The starting design was an 89-residue, four-helix minibinder that lay against the helices of its target, a bacterial cytoplasmic protein (possibly one domain of it).

Target sequence: MKKRDSELFKPLVETSERYLRDYCDGKQDDDERAKIALRVLSLYRQILKVEKQREQIKAEWKKLITGVAELKKGAKKTPKKKQGKNLRKTQSRCS

Starting design: MSERAKRTFRQLFAGLGASPAQQSAMIAALENVVRTLESDPETPEFGRQFRAAAEAVAARDLDSLSRAELRQIIRDERALLREEGGLPQ

Structure prediction before any mutation:
């Protein structure tokens, strides 16, 4: 899947978004046009959701492939990743 | 996607001013998304999910909603799209 594919929908999404904003604000009152525009937004959101999920999986896969990825992230595991406070209270039981 | 869903989306795109060439390109893009996801061994479930979601978008009954209900659904959808980075401001 190419990110370019979602770019084809942007002009319609922008038109739909403008109409729906005005429709919700009471400045437009064509219910049928609002229904059409809503479906376009819903479809676009599903496309973006899928693109995002694939990017997340690809990023996770890249970490796995560079399994010694500690060269950047894993080795540094960044002490800040622990974010400490809640984890500290659970440490009270560490042997 | 089903032929019914493709016809519906083509009609929706046309209703918003897409040219026939844009309509065809957008339908092809949707089919390419489905095909790519279904053929990817790392994400086969995403293809099924997208296909089902696209079918649901095409088939959703909006005609039984009051204007107030429709506006609420629109607000919810716009908020979700904004969270996902699909809308400015």
């Amino acid at each position: 899947m190419k990110k370019r594919d979602s770019e084809l929908f942007k002009p319609l999404v922008e038109t739909s978004e403008r109409y729906l904003r005005d429709y919700c604000d009471g400045k437009q009152d064509d219910d049928e046009r609002a229904k059409i525009a809503l479906r376009v937004l819903s479809l676009y959101r599903q496309i973006l959701k899928v693109e995002k999920q694939r990017e997340q999986i690809k990023a996770e896969w890249k970490k796995l492939i560079t399994g010694v990825a500690e060269l950047k992230k894993g080795a540094k595991k960044t002490p800040k990743k622990k974010q400490g406070k809640n984890l500290r209270k659970t440490q009270s039981r560490c042997s | 996607m089903s032929e019914r869903a493709k016809r519906t989306f083509r009609q929706l795109f046309a209703g918003l001013g897409a040219s026939p060439a844009q309509q065809s390109a957008m339908i092809a893009a949707l089919e390419n998304v489905v095909r790519t996801l279904e053929s990817d061994p790392e994400t086969p479930e995403f293809g099924r999910q997208f296909r089902a979601a696209a079918e649901a978008v095409a088939a959703r009954d909006l005609d039984s909603l009051s204007r107030a209900e429709l506006r609420q659904i629109i607000r919810d959808e716009r908020a979700l799209l904004r969270e996902e980075g699909g809308l400015p401001q």

Binder helices 1 and 2 covered a hydrophobic patch that included target Phe9, Leu12, Ile36 and Leu43. Helix 3 ran from target Ile57 to Arg39, and helix 4 lay across target Tyr23, Leu38 and Arg45.

All structures and binding outcomes here came from a model, and none was measured. Each candidate was compared with the parent sequence, meaning the best design up to that point. Swaps always refer to binder residues.

## Candidate 1

Ala18Tyr/Val57Ala/Glu77Leu lowered predicted affinity. Leu77 still touched target Ser42 and Arg45 but could not make glutamate's hydrogen bond and salt bridge to them, and Ala57 gave up valine's packing on target Arg39 and Ser42. These losses may have outweighed Tyr18's closer fit against target Leu12.

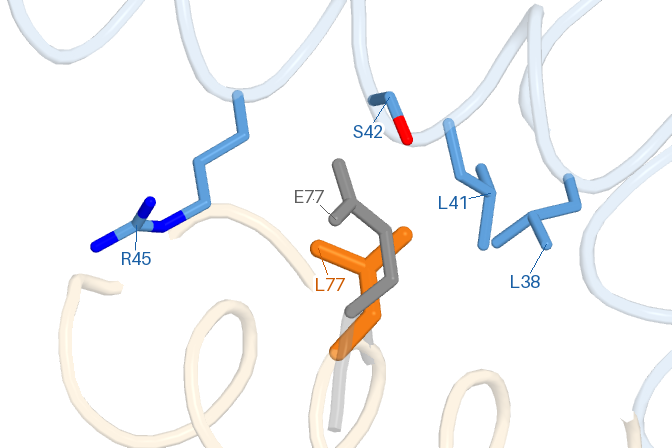
Glu77Leu is shown with the old side chain in gray, the new one in orange, and target Leu38, Leu41, Ser42 and Arg45 in blue. Each close-up shows one of several predicted models, with close polar atoms joined by dashes; some don't hold up in repeat predictions, and the text doesn't count them.

## Candidate 2

With Met26Arg/Ala53Gly/Glu77Leu, predicted affinity stayed about level. Arg26 kept target Leu12 but lost Leu8 and Phe9, Gly53 only grazed target Gln46, and Leu77 again lacked glutamate's polar bonds. The contacts did not explain this tolerance, but losing Glu77 evidently did not always bring a net penalty.

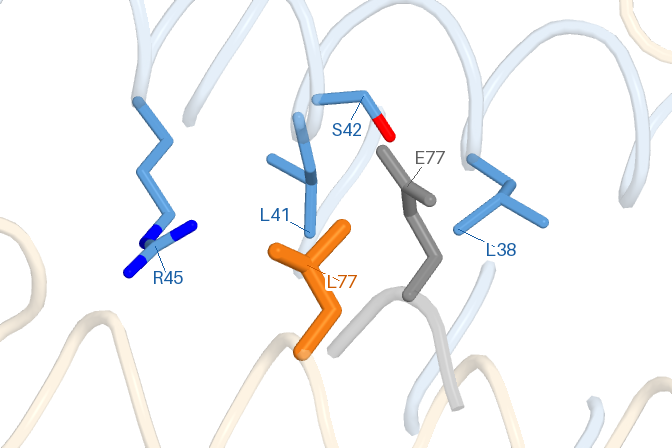
Glu77Leu is shown beside target Leu38, Leu41, Ser42 and Arg45.

## Candidate 3

Leu16Phe/Val57Trp/Glu77Ser was expected to hurt binding badly. Phe16 reached further, to target Thr15 and Ser16, but Trp57 stopped packing against target Arg39, and the short Ser77 hardly reached the target. Poorly accommodated bulk or a gap under helix 4 could each have contributed.

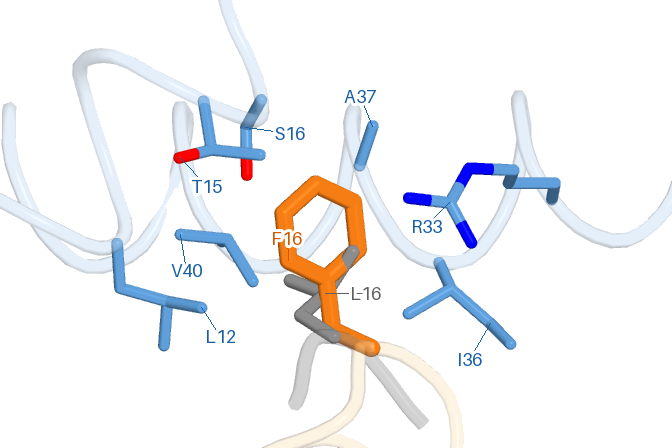
Leu16Phe is shown among target Leu12, Thr15, Ser16, Ile36, Ala37 and Val40.

## Candidate 4

Phe13Lys/Ala29Thr/Arg71Met made little difference to predicted affinity. Lys13 lost the ring's contacts with target Phe9 and Leu43, and Thr29 shifted onto target Leu8. Met71 lay against target Tyr23 and Cys24 much as arginine had, minus a hydrogen bond. Why the lost packing cost so little was unclear.

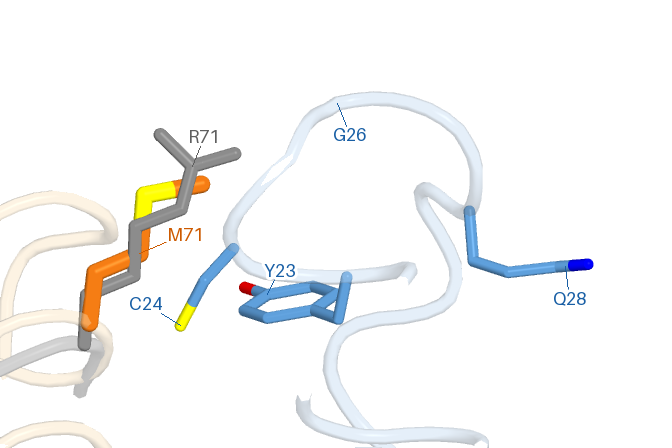
Arg71Met is shown near target Tyr23, Cys24, Gly26 and Gln28.

## Candidate 5

Ala18Gly was expected neither to help nor to hurt. This loop alanine had only brushed target Leu12, and glycine made no lasting contact, so the methyl group probably contributed little.

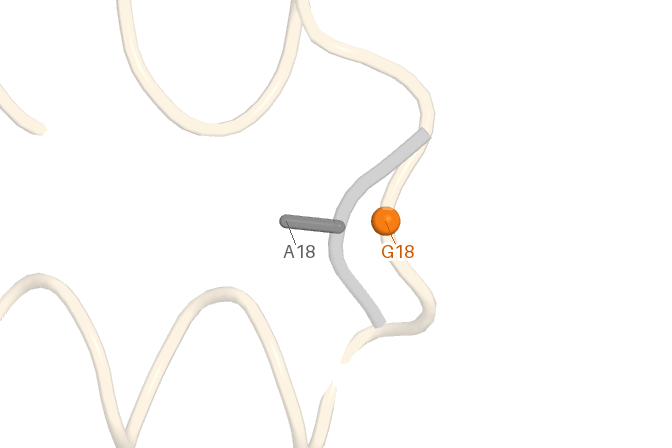
Ala18Gly is shown with the old binder laid onto the new pose and no target residue close enough to draw.

## Candidate 6

Met26Phe left predicted affinity about where it was. Both side chains rested on target Leu8, Phe9 and Leu12, suggesting that an aromatic ring covered this hydrophobic patch about as well as flexible methionine did.

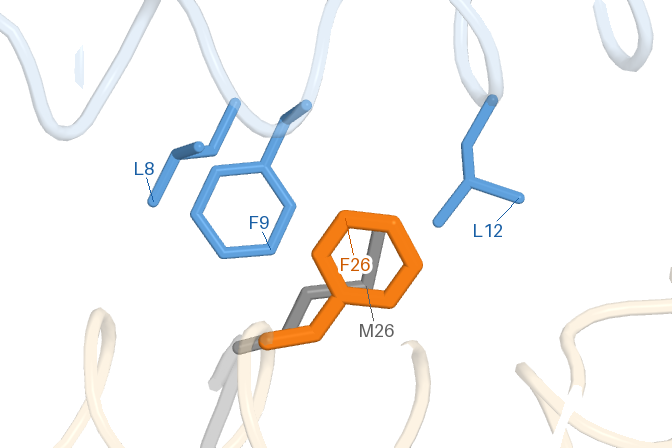
Met26Phe is shown against target Leu8, Phe9 and Leu12.

## Candidate 7

Leu12Thr gave much higher predicted affinity. On helix 1, threonine kept leucine's packing against target Ile36 and Arg39 and added a hydrogen bond to that arginine. Binder Thr8 and Phe9 also gained contact with the arginine, while its bonds to the binder backbone at Val57, Ala58 and Arg60 disappeared. A more polar neighbor plausibly suited the charged group better than leucine had. This candidate became the parent sequence.

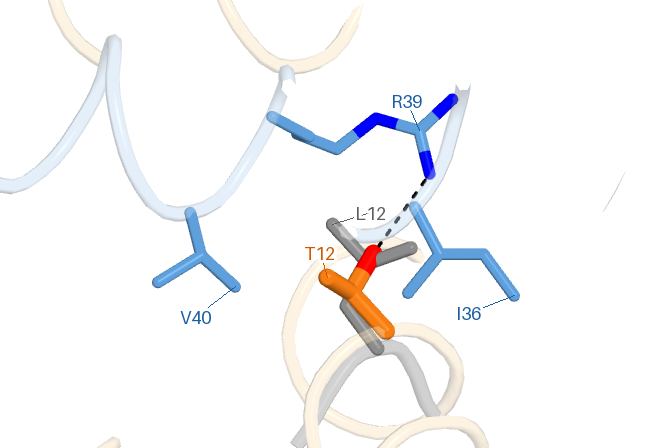
Leu12Thr is shown beside target Ile36, Arg39 and Val40.

## Candidate 8

Thr12Trp/Phe50Val/Ile74Gln gave much lower predicted affinity. The binder could not be placed reliably, so its new contacts were unknown. In the parent sequence, Thr12 had bonded to target Arg39, Phe50 had covered target Ile47 and Val50, and Ile74 had nestled among target Leu20, Tyr23, Cys24 and Leu38. Added bulk at the first site, lost bulk at the second or polarity at the third could have been responsible.

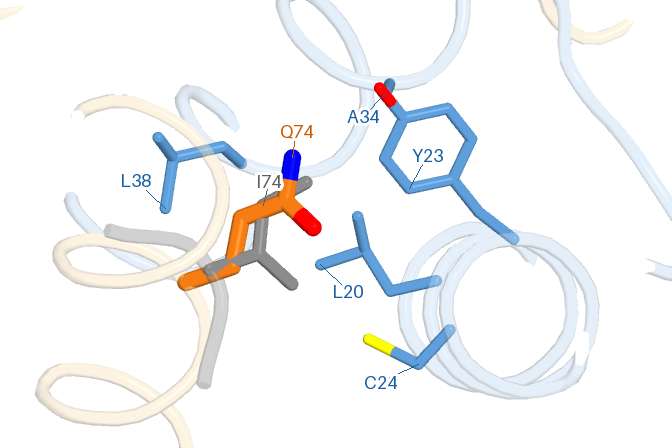
Ile74Gln is shown with target Leu20, Tyr23, Cys24, Ala34 and Leu38.

## Candidate 9

Arg78Tyr was expected to hurt. Tyrosine reached from helix 4 to target Leu20 and Leu41 and bonded to the target backbone, but target Glu17 lost its salt bridges with both binder Arg78 and Arg82. Charge pairing seemed to be worth more here than extra packing.

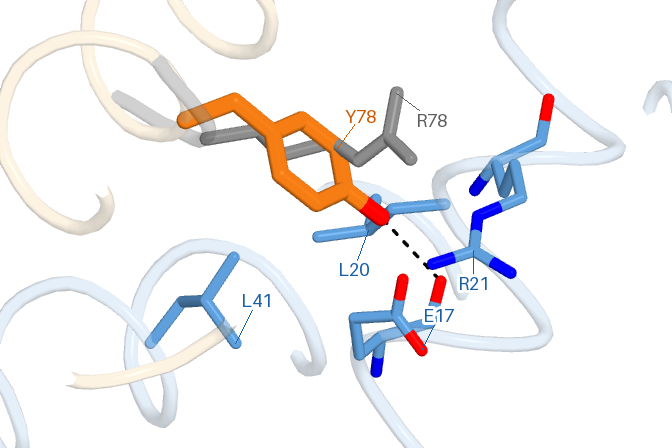
Arg78Tyr is shown among target Glu17, Leu20, Arg21 and Leu41.

## Candidate 10

For Glu84Trp, predicted affinity was essentially unchanged. The end of helix 4 traded a salt bridge with target Arg45 for packing along target Arg45, Lys49 and Lys52. Long basic side chains can lie against an aromatic ring, which may have offset the loss.

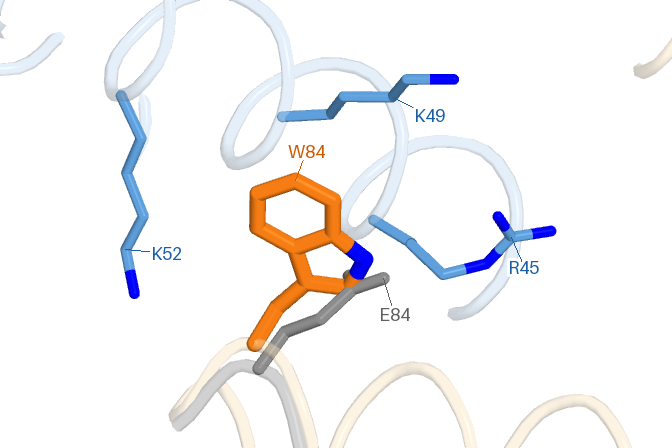
Glu84Trp is shown beside target Arg45, Lys49 and Lys52.

## Candidate 11

Val33Glu/Phe46Leu/Ile73Ala was expected to help. Glu33 hydrogen-bonded to the backbone of target Met1, although it also came near the like-charged target Glu51. Leu46 kept phenylalanine's contacts with target Gln53, Arg54 and Ile57 and added Val50, while Ala73 largely withdrew from target Leu38. Elsewhere, binder Thr12 lost its hydrogen bond to target Arg39. The new bond at position 33 or the fit at 46 may have driven the gain, but no swap was tested alone. All three were carried into the parent sequence.

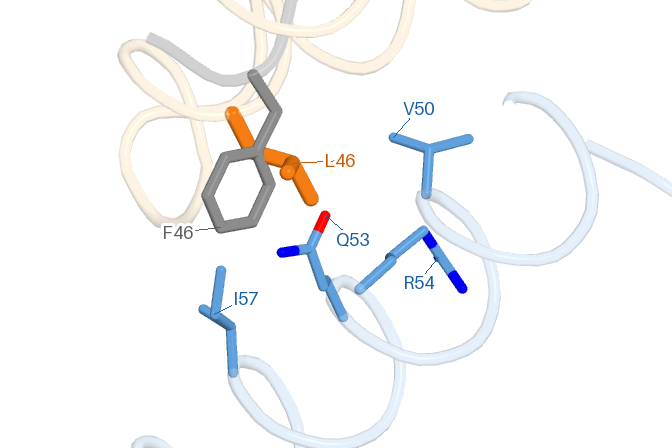
Phe46Leu is shown against target Val50, Gln53, Arg54 and Ile57.

## Candidate 12

Arg67Ile had no clear effect on predicted affinity. Arginine's salt bridge to target Asp31 and hydrogen bond to the target Asp29 backbone gave way to simple packing on target Asp31. Competition from water may have made those polar bonds worth little.

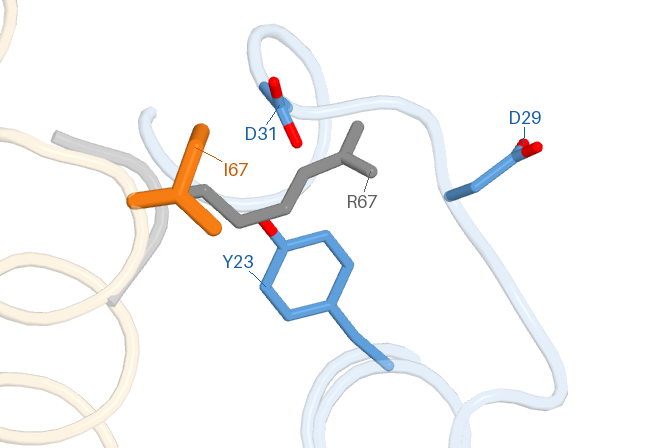
Arg67Ile is shown near target Tyr23, Asp29 and Asp31.

## Candidate 13

With Asp40Pro/Arg60Lys/Glu77Met, predicted affinity was lower. Lys60 preserved the backbone bond to target Arg39, but the loop carrying Pro40 lost its salt bridges to target Lys58. Met77 kept glutamate's packing without its polar bonds to target Ser42 and Arg45. Removing acids from two basic sites was a plausible cause, though proline could also have strained the loop.

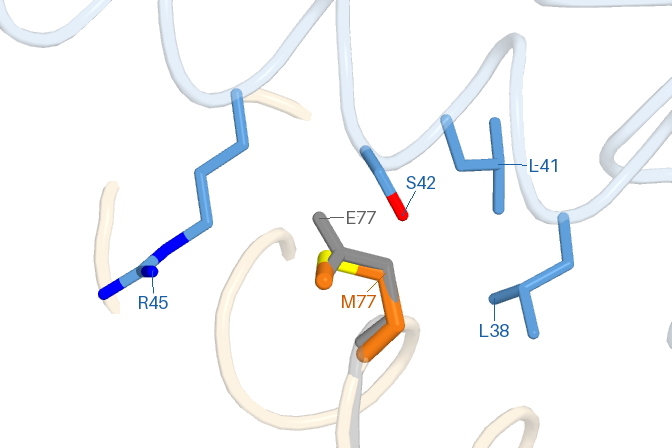
Glu77Met is shown with target Leu38, Leu41, Ser42 and Arg45.

## Candidate 14

Glu33Trp/Ala58Tyr/Leu62Trp was expected to hurt considerably. Trp33 lost the hydrogen bond to target Met1, and Tyr58 lost the backbone bond to target Arg39. Trp62 now leaned on that arginine, while binder Thr8 no longer did. The large rings may have disturbed the arginine's surroundings, but their effects could not be separated.

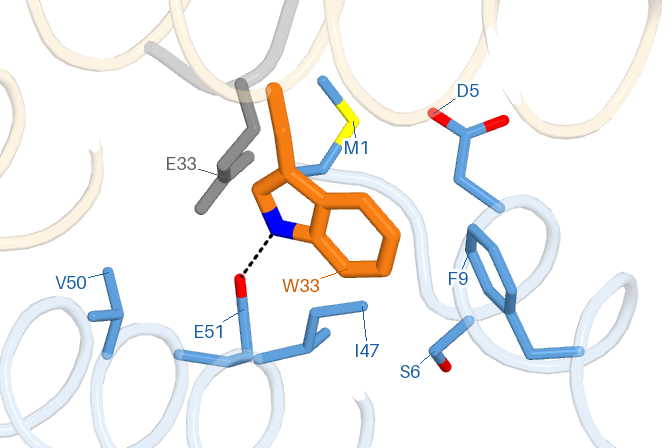
Glu33Trp is shown among target Met1, Asp5, Phe9, Ile47, Val50 and Glu51.

## Candidate 15

Val57Leu/Ala59Glu/Glu84Phe was predicted to be roughly neutral. Leu57 reproduced valine's contacts, and Glu59 had no stable partner. Phe84 lost a salt bridge to target Lys52 but lay along target Arg45, Leu48, Lys49 and Lys52, a trade much like the one tryptophan had made.

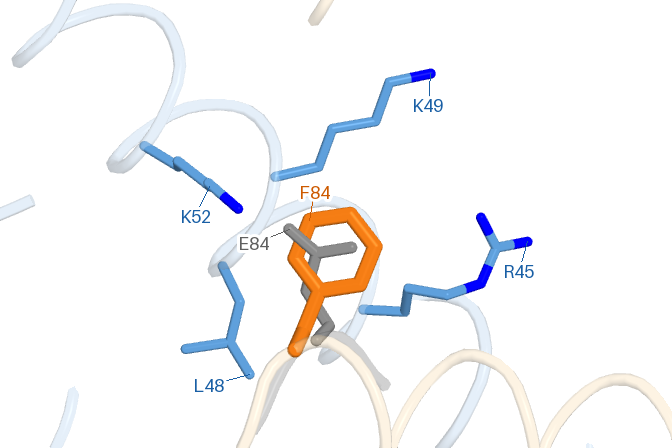
Glu84Phe is shown beside target Arg45, Leu48, Lys49 and Lys52.

## Candidate 16

After Leu87Ile, predicted affinity held steady. Both isomers touched target Glu17 from the binder's tail, suggesting that side-chain branching mattered little there.

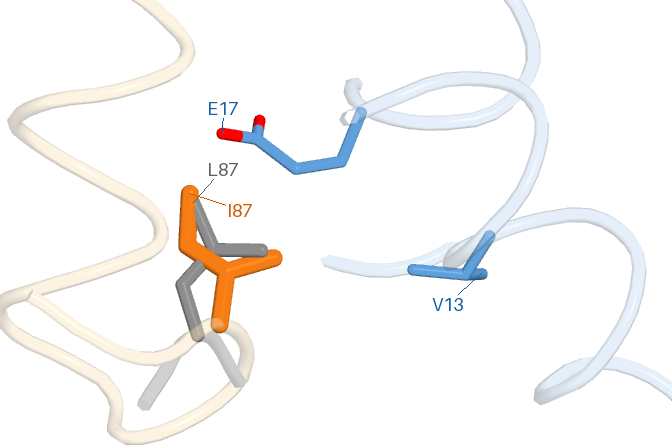
Leu87Ile is shown near target Val13 and Glu17.

## Candidate 17

Thr12Lys was expected to bind about as well as the parent sequence. Lysine kept the contact with target Ile36 and also lay against target Arg39, perhaps offsetting the repulsion between their charges. This suggested that the earlier gain at position 12 owed more to replacing leucine with something polar than to threonine's particular hydrogen bond.

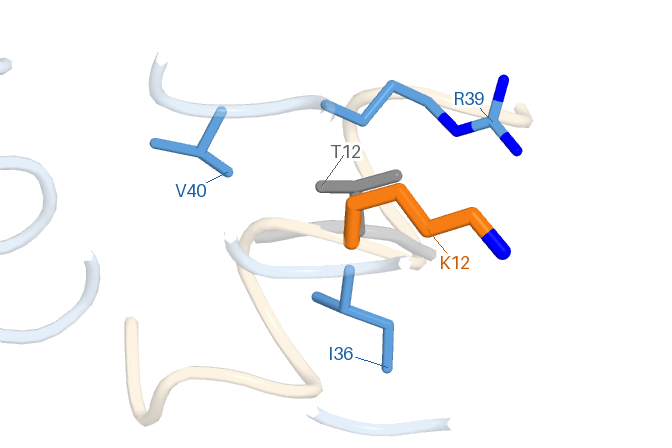
Thr12Lys is shown with target Ile36, Arg39 and Val40.

## Candidate 18

Asp63Arg/Leu81Ser/Glu84Tyr scarcely moved predicted affinity. Arg63 gave up a salt bridge with target Lys35 but removed a like-charge pairing with target Glu32. Ser81 lost most of leucine's packing on target Leu41, Tyr44 and Arg45, while Tyr84 covered the stretch from target Arg45 to Lys52. Gains and losses may have canceled.

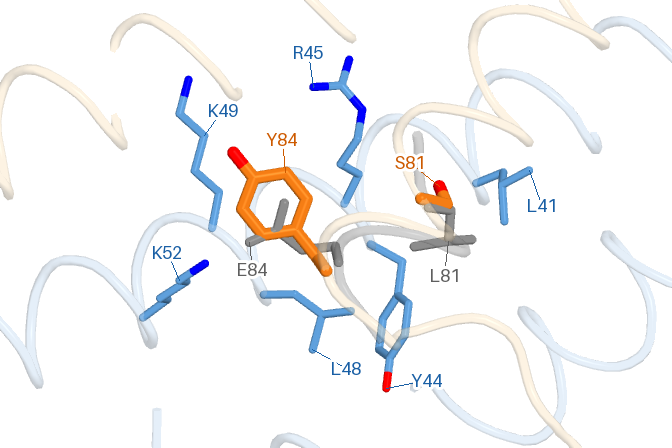
Glu84Tyr and Leu81Ser are shown along target Leu41, Tyr44, Arg45, Leu48, Lys49 and Lys52.

## The final design

The best of the series was candidate 11, which differed from the start by Leu12Thr/Val33Glu/Phe46Leu/Ile73Ala. Its predicted affinity was much higher than the starting design's, and its interface was modeled with confidence.

Final sequence: MSERAKRTFRQTFAGLGASPAQQSAMIAALENEVRTLESDPETPELGRQFRAAAEAVAARDLDSLSRAELRQAIRDERALLREEGGLPQ

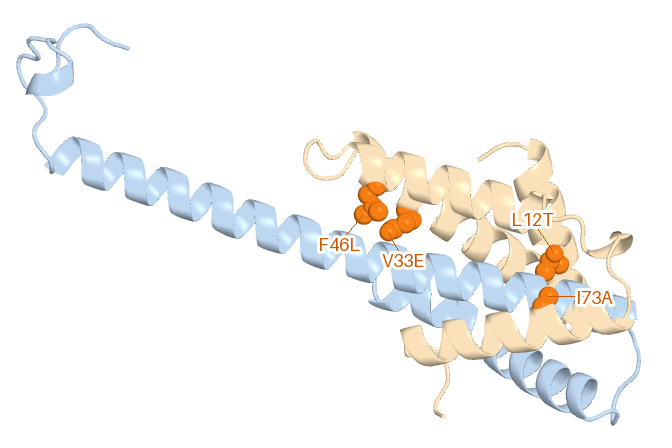
The whole final complex is shown with the target in pale blue, the binder in pale orange and the side chains that differ from the start as orange spheres.

## What this target wants

The predictions favored a broad hydrophobic interface with polar residues beside the target's charges. Binder Phe9, Phe13, Leu16, Met26 and Leu30 covered the patch around target Phe9, Leu12 and Leu43. Binder Leu46 and Phe50 flanked target Val50, and binder Ile74 filled the site by target Leu20 and Leu38. Most of these were never varied alone, so their roles were inferred from contacts.

The clearest preferences were for threonine over leucine at binder position 12, beside target Arg39, with lysine a comparable alternative, and for arginine over tyrosine at 78, facing target Glu17. Binder Glu33, Leu46 and Ala73 were favored as a set. Glutamate looked safest at 77, opposite target Ser42 and Arg45: three of four candidates that replaced it had lower predicted affinity, although all carried other swaps. Binder positions 18, 26, 67, 84 and 87 each tolerated a single swap without benefit.

The predictions disfavored combinations that removed acids facing target Arg45 and Lys58, or that put tryptophan near target Arg39, at binder position 12, 57 or 62. Extra aromatic packing never raised predicted affinity by itself.